Q: The target is the transcriptional regulatory protein YedW from the Patescibacteria group: MKEEKDKKVILIVEDELPLQKVLTEKLSHEGYLIIQAYNGKEGFDLALREKPDLILLDILMPVMDGGAMLEKLRADEWGKKAKVIIITNLADKEADNETKKYDVNDFLIKSDCKITDIVKKINETLKN

The starting nanobody, numbered sequentially, is: QVQLQESGGGLVQAGGSLRLSCAASGTGFYPLKMGWYRQAPGKEREFVAAILRTRVAGYADSVKGRFTISRDNAKNTVYLQMNSLKPEDTAVYYCAVRVWDDTRGELYRYWGQGTQVTVSS

Modelled complex:
């Protein structure tokens, strides 16, 4: 019973609605429980409230960017241990340099990754 | 310490309904995902349903459409409404709660003692 196991919880912090929807649909199909956040403030609040098994974080968003969310997260006792996979645009190499200060599980470039690659990486990270 | 108190099991005819309850009590804990698992004799324990604090819920395919999970965050209680019961649903049902322990700074999963559900044909 691979699916007898506990359903892991993923928080997806992504302001691009089509991408958020596709990720949610694909990951729900993989057996995950999905929490959606559409900005960094909402993402931070939900991360602390639900303490998900993994956070998929778009590092650049308009209201409170993902970098700021990540800083606040890592100041929290739970948040400093939380599993995070960052997604980012290729054009955002400066943001990549800033996020190297934080302990994260992986970085994915949106333009380079198929959705299936993102799903595969998530499965690997949560497998253990 | 967290203690789970399950109730609502019993004997019911096929097609009938039961409602299970599980209350989490204790100090210094923050309940996260709450859910139900079941184990029939001679079989492995299997997932039934789970619900988050935001009330996002997930179900095993075998119960989807027949079972509904809900929670009362103020009472730290999770419920399982079981409709259209089948003999195949016969099992011991276990409550499980994932908890953040503020004192230890760790996540734990607690299990209830189980409540028997028997569905006769």
């Amino acid at each position: 019973m691979k699916e007898e196991k506990d359903k892991k919880v993923i928080l997806i912090v992504e302001d691009e609605l089509p991408l958020q929807k596709v990720l949610t649909e694909k990951l729900s199909h993989e057996g995950y429980l999905i929490i959606q956040a559409y900005n960094g403030k909402e993402g931070f609040d939900l991360a602390l409230r639900e303490k998900p098994d993994l956070i998929l974080l778009d590092i650049l968003m308009p209201v409170m960017d993902g970098g700021a969310m990540l800083e606040k997260l890592r100041a929290d006792e739970w948040g400093k241990k939380a599993k995070v996979i960052i997604i980012t645009n290729l054009a955002d190499k400066e943001a990549d340099n800033e996020t190297k200060k934080y302990d994260v599980n992986d970085f994915l470039i949106k333009s380079d990754c198929k959705i299936t690659d993102i799903v595969k990486k998530i499965n690997e990270t949560l497998k253990n | 310490q967290v203690q789970l108190q399950e109730s609502g099991g019993g004997l019911v005819q096929a097609g009938g309904s039961l409602r299970l309850s599980c209350a989490a009590s204790g100090t210094g804990f923050y309940p996260l995902k709450m859910g139900w698992y079941r184990q029939a004799p001679g079989k492995e324990r299997e997932f039934v349903a789970a619900i988050l604090r935001t009330r996002v819920a997930g179900y095993a395919d075998s119960v989807k459409g027949r079972f509904t999970i809900s929670r009362d965050n103020a009472k730290n209680t999770v419920y399982l409404q079981m409709n259209s019961l089948k003999p195949e649903d016969t099992a011991v049902y276990y409550c499980a709660v994932r908890v953040w322990d503020d004192t230890r700074g760790e996540l734990y999963r607690y299990w209830g003692q189980g409540t028997q559900v028997t569905v006769s044909s």

A: None of these binders has been made or tested; structures and binding outcomes alike are predictions.

Q: How does the binder with Lys33Leu + Leu107Ile fare against the start?

A: It is predicted to fare far better and becomes the current lead. Binder Lys33 forms a salt bridge with target Asp6 and a hydrogen bond to the Lys7 backbone; leucine instead rests against target Lys7 and Val9, while binder Tyr37 and Arg98 take up bonds to that backbone. Binder Ile107 only grazes target Lys51 and Trp78. Covering a nonpolar patch plausibly helps, though neither mutation is isolated.

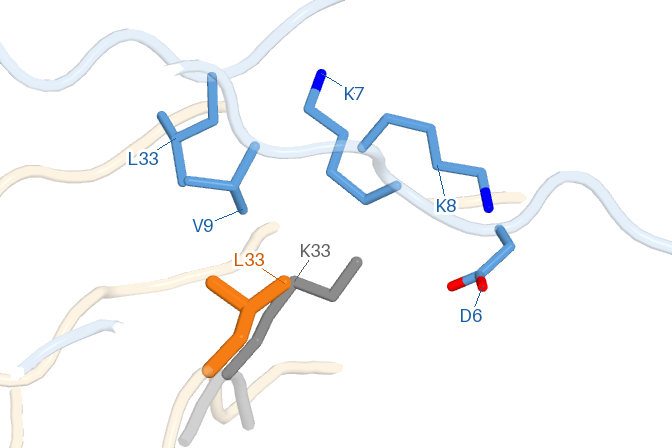
Lys33Leu is shown with the old side chain gray, the new one orange, and target residues including Asp6, Lys7 and Val9 blue. Dashes in these pictures mark polar contacts in a single prediction; the text counts only contacts that most of the models share.

Q: How does binding shift, if at all, with Gly105Asn + Ile107Thr?

A: Predicted binding shifts downward. Binder position 105 still brushes target Glu77 and Lys81, but the smaller, polar threonine loses isoleucine's light touch on target Lys51 and Trp78, which may explain the drop.

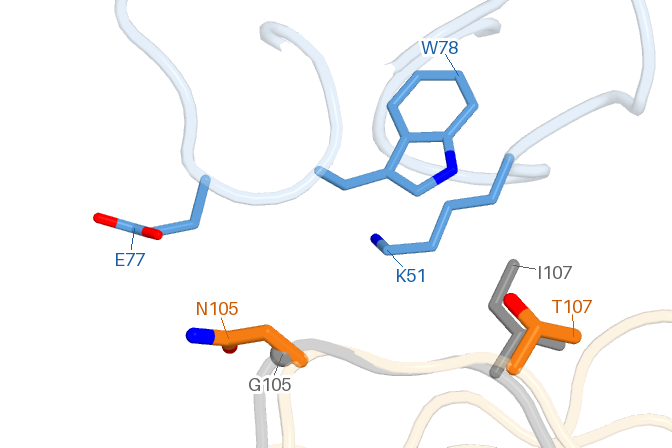
Gly105Asn + Ile107Thr appears with target Lys51, Glu77 and Trp78.

Q: Would Gly28Asn + Thr54Val leave binding unaffected?

A: Yes, essentially, in the prediction, so the lead stays. Binder position 28 has no lasting contact either way. Valine lacks threonine's hydroxyl and loses a hydrogen bond to target Glu50, but keeps the backbone bond and meets target Arg49, perhaps compensating.

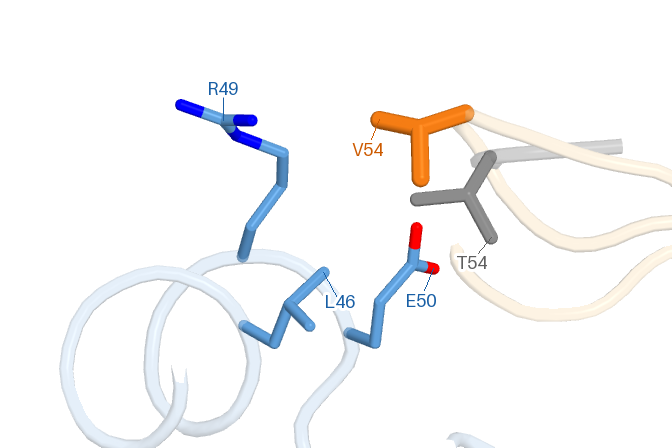
Thr54Val appears with target Leu46, Arg49 and Glu50.

Q: After Thr54Val + Trp100Asp, how well does the nanobody bind?

A: Far less well, by prediction, with no reliable placement on the target. Binder Trp100 normally lies against target Lys51 and Trp78. Since Thr54Val is tolerated in the previous step, trading that broad ring for a small acid is the likelier cause.

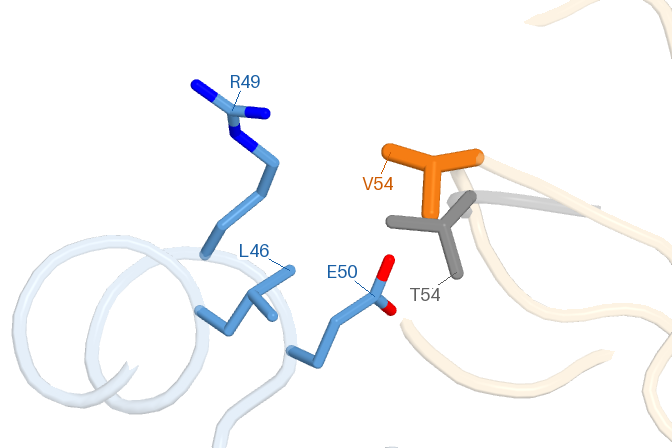
Thr54Val is drawn beside target Leu46, Arg49 and Glu50.

Q: Does Thr54Val + Arg109Lys weaken or strengthen the grip?

A: It weakens the predicted grip. Binder Val54 again gives up a hydrogen bond to target Glu50, while lysine keeps arginine's salt bridge to target Asp6. The changes resemble those of the tolerated Thr54Val pairing, so the contacts don't readily explain the loss.

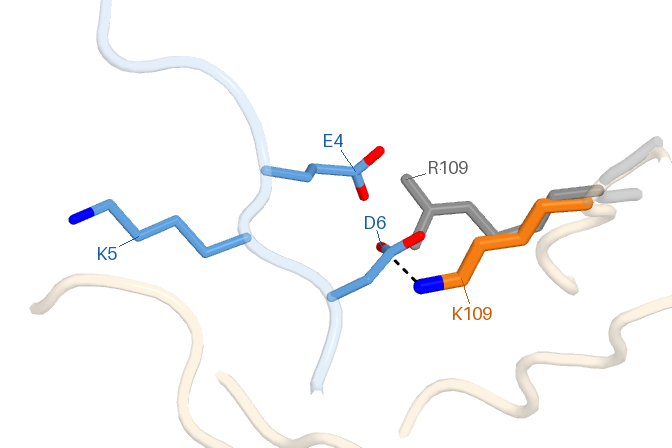
Arg109Lys appears with target Glu4, Lys5 and Asp6.

Q: Is Arg53His + Arg98Met better, worse or the same as the current lead?

A: Far worse, as computed, with no dependable bound structure. In the lead, binder Arg53 contacts target Glu50, and binder Arg98 forms salt bridges with target Asp6 and Asp53 while bonding to the Lys7 backbone. Uncharged methionine cannot replace that network, although the histidine may also contribute.

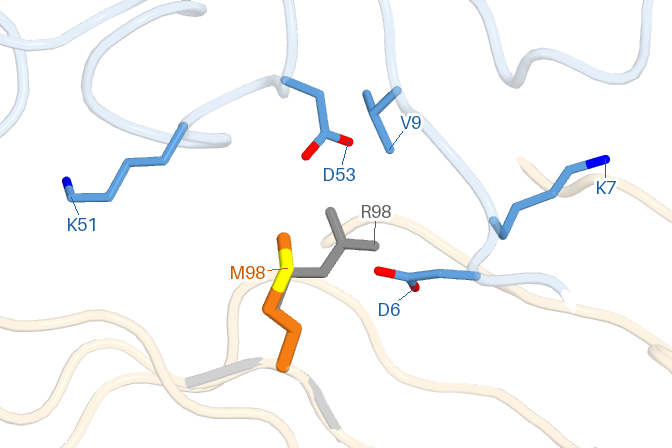
Arg98Met is overlaid on the earlier design's pose beside target Asp6, Lys7 and Asp53.

Q: How does Glu106Leu + Arg109Gln fare?

A: About equally in the model, and it isn't kept. Binder position 106 makes no stable contact before or after. Glutamine replaces the salt bridge to target Asp6 with a hydrogen bond, suggesting that binder position 109 can do without a charge.

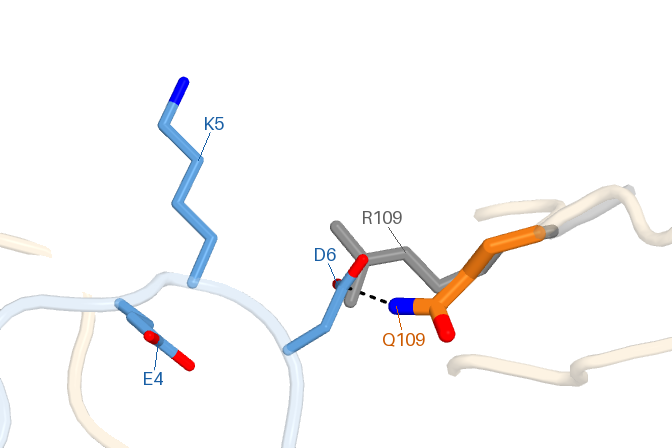
Arg109Gln appears with target Glu4, Lys5 and Asp6.

Q: Which way, if any, does Leu52Ile + Arg53Gln move binding?

A: Sharply downward, in the prediction. Binder Leu52 fits against target Val9, Leu33, Ile35 and Glu50; isoleucine keeps only Ile35 and Glu50. Binder Gln53 retains the backbone bond to target Glu50, but the nanobody shifts and its Thr54 loses its bonds there. Isoleucine's branching near the backbone may fit poorly, though the mutations aren't separated.

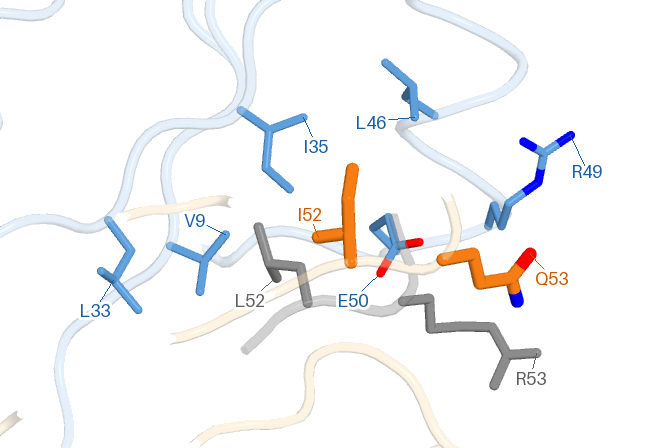
Leu52Ile + Arg53Gln appears with target Val9, Leu33, Ile35, Arg49 and Glu50.

Q: Is binding unaffected by Val56Phe + Trp100Tyr?

A: No, it is expected to drop. Binder Phe56 loses valine's faint contact with target Leu33 and Ile34. Tyrosine still lies against target Lys51 and Trp78, but offers a smaller ring than tryptophan. Either change could be responsible.

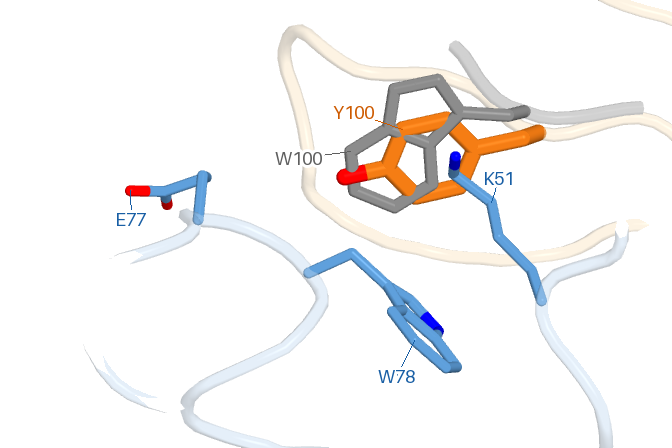
Trp100Tyr appears with target Lys51, Glu77 and Trp78.

Q: How well does it bind after Gly105Lys + Tyr108Lys?

A: Better than before, the prediction says, and this becomes the current lead. Neither lysine holds a steady contact, whereas the old glycine skims target Glu77 and Lys81. Elsewhere, binder Tyr30 moves its hydrogen bond from the target's Arg49 backbone to Lys51, and binder Arg53 takes over the vacated backbone. Added positive charge might suit nearby target acids, but direct contacts don't explain the gain.

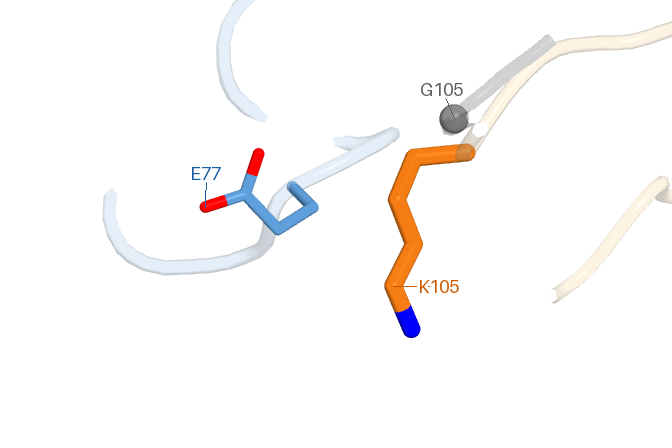
Gly105Lys appears with target Glu77.

Q: Does Leu33Pro + Arg98Pro tighten or loosen the hold?

A: It greatly loosens the modelled hold, leaving no trustworthy placement. The mutations remove the leucine covering target Lys7 and Val9 and the arginine bridging target Asp6 and Asp53. Proline also lacks a backbone hydrogen bond donor and may distort the nanobody.

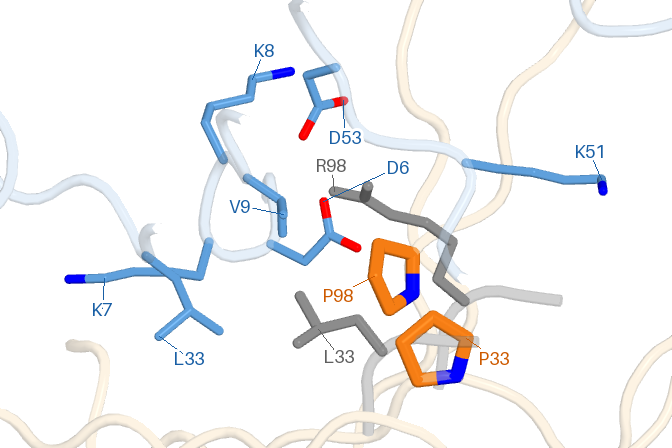
Leu33Pro + Arg98Pro is overlaid on the earlier design's pose beside target Asp6, Lys7, Val9 and Asp53.

Q: Is Pro31Val + Thr54Val better, worse or the same?

A: About the same by prediction, so the lead stands. Binder position 31 has no persistent contact in either form. Binder Val54 keeps the backbone bond to target Glu50 and leans against that residue, possibly offsetting the lost hydroxyl bond.

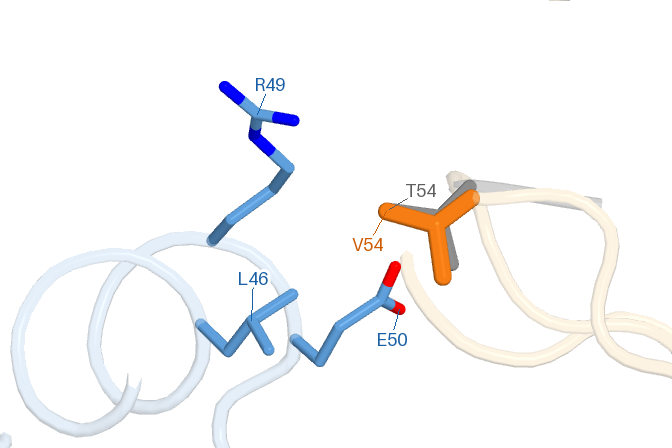
Thr54Val is shown near target Leu46, Arg49 and Glu50.

Q: How does Tyr30Glu + Leu52Phe compare with the current lead?

A: It is predicted to fare about equally and isn't carried forward. Glutamate loses tyrosine's hydrogen bond to target Lys51. Phenylalanine covers target Val9, Leu33, Ile35 and Glu50 as leucine does, while the binder's own Leu33 moves from target Lys7 and Val9 to target Leu33. The patch seems to accept a larger hydrophobic group.

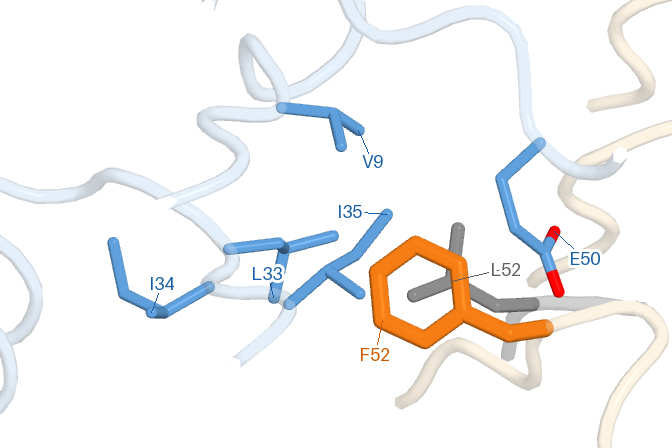
Leu52Phe appears with target Val9, Leu33, Ile35 and Glu50.

Q: Does binding shift with Leu32Met + Arg98Gly?

A: Computed binding falls steeply, and no convincing complex emerges. In the lead, binder Leu32 nestles against target Glu50 and Lys51, a fit methionine may alter. Glycine leaves no side chain to reach target Asp6 and Asp53, again casting suspicion on the loss of binder Arg98.

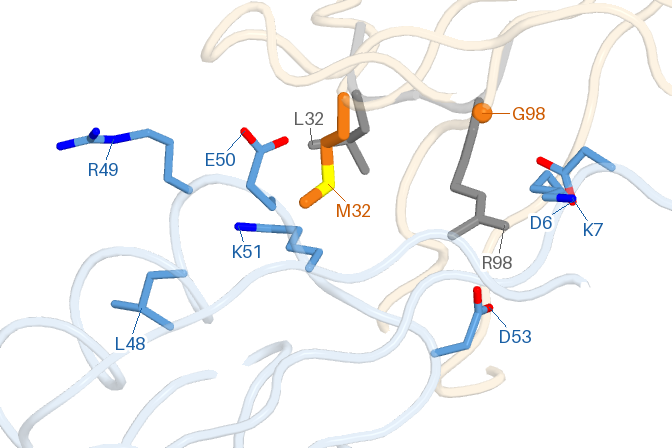
Leu32Met + Arg98Gly is overlaid on the earlier design's pose beside target Asp6, Glu50, Lys51 and Asp53.

Q: Would Arg53Gln + Arg109Lys leave binding as it is?

A: Yes, essentially, as modelled, and the lead is unchanged. Glutamine loses arginine's contacts with target Arg49 but keeps the backbone bond to Glu50. Lysine retains the salt bridge to target Asp6, dropping both a bridge to target Asp53 and a repulsive approach to target Lys8. This tolerance points to Leu52Ile as the likelier problem in the earlier Arg53Gln pairing, although the lead differs.

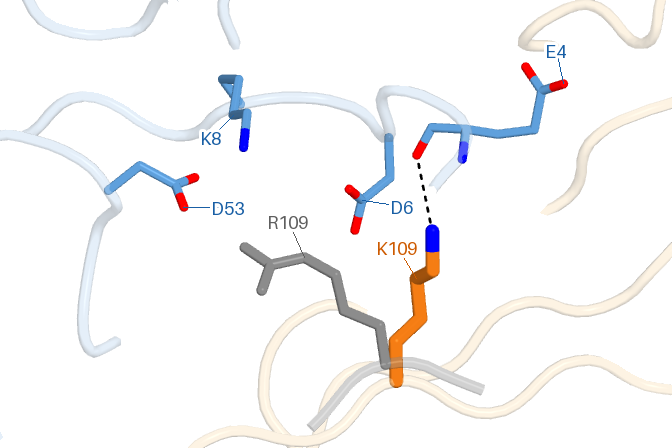
Arg109Lys appears with target Asp6, Lys8 and Asp53.

Q: After Arg98Leu + Ile107Val, how well does it bind?

A: Much less well, according to the prediction, which cannot place it with confidence. Valine shortens the side chain touching target Trp78. Probably more seriously, leucine puts a nonpolar group where arginine pairs with target Asp6 and Asp53.

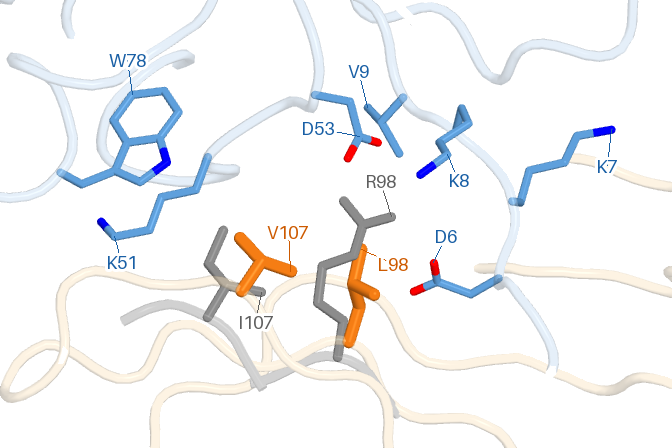
Arg98Leu + Ile107Val is overlaid on the earlier design's pose beside target Asp6, Asp53 and Trp78.

Q: Does Leu52Glu + Arg53Leu strengthen or weaken the grip?

A: It greatly weakens the predicted grip, and the binding position becomes uncertain. Glutamate would bring a charge onto target Val9, Leu33 and Ile35, close to the like-charged Glu50, which is probably costly. Leucine also cannot make arginine's side-chain bond to the target's Arg49 backbone.

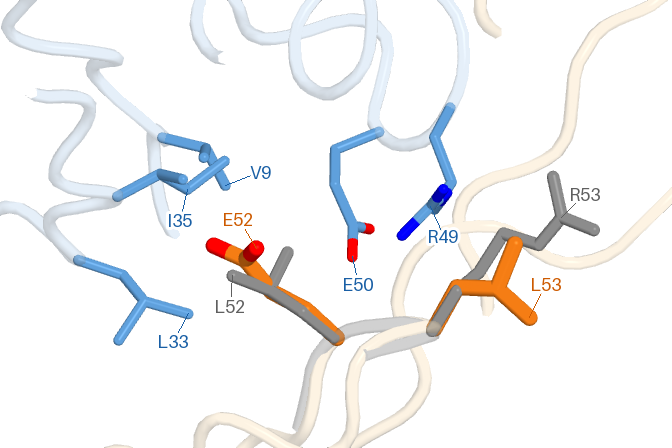
Leu52Glu + Arg53Leu is overlaid on the earlier design's pose beside target Val9, Leu33, Ile35, Arg49 and Glu50.

Q: Is Arg53Lys + Arg98Leu better, worse or the same?

A: Far worse in the model, with no credible docked arrangement. Lysine preserves the positive charge near target Glu50, and glutamine is tolerated there in one pairing, so losing binder Arg98's bridges to target Asp6 and Asp53 is the more plausible cause.

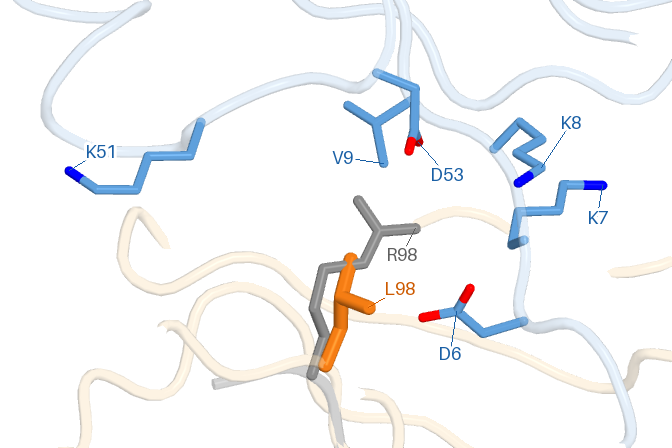
Arg98Leu is overlaid on the earlier design's pose beside target Asp6, Lys7 and Asp53.

Q: Which design comes out best overall?

A: The one carrying Lys33Leu + Gly105Lys + Leu107Ile + Tyr108Lys, predicted to bind far better than the start, with a confidently modelled interface: QVQLQESGGGLVQAGGSLRLSCAASGTGFYPLLMGWYRQAPGKEREFVAAILRTRVAGYADSVKGRFTISRDNAKNTVYLQMNSLKPEDTAVYYCAVRVWDDTRKEIKRYWGQGTQVTVSS

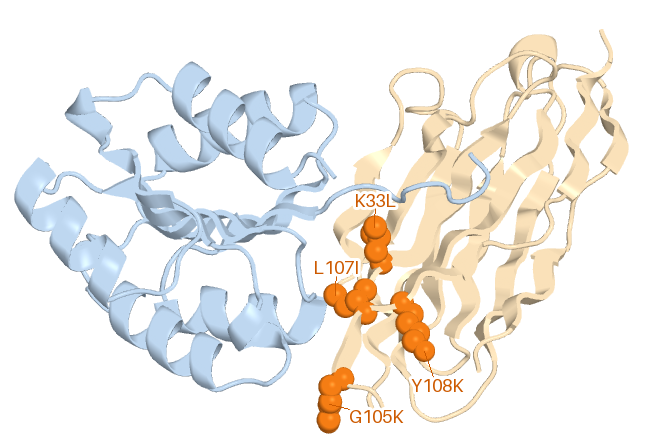
The final complex shows the target pale blue, the binder pale orange, and side chains differing from the start as orange spheres.

Q: What does this target want from a binder?

A: The predictions favor arginine at binder position 98 in CDR3, bridging target Asp6 and Asp53. Every variant replacing it does far worse, though each carries another mutation too.

Around it, they favor nonpolar binder side chains: Leu33 in CDR1 over target Lys7 and Val9, leucine or phenylalanine at 52 in CDR2 over target Val9, Leu33 and Ile35, and binder Trp100 and Ile107 against target Trp78. Binder positions 53 and 54 hold target Glu50 through their backbones, which may be why their side chains can sometimes vary. Binder position 109 suits a polar partner for target Asp6, with mixed results for lysine. Lysines at binder positions 105 and 108 are favored as a pair, for unclear reasons.

The predictions argue against removing the binder's charge at 98, putting an acid at 52 or 100, or using isoleucine at 52, and more tentatively against shrinking the side chains at 100 and 107.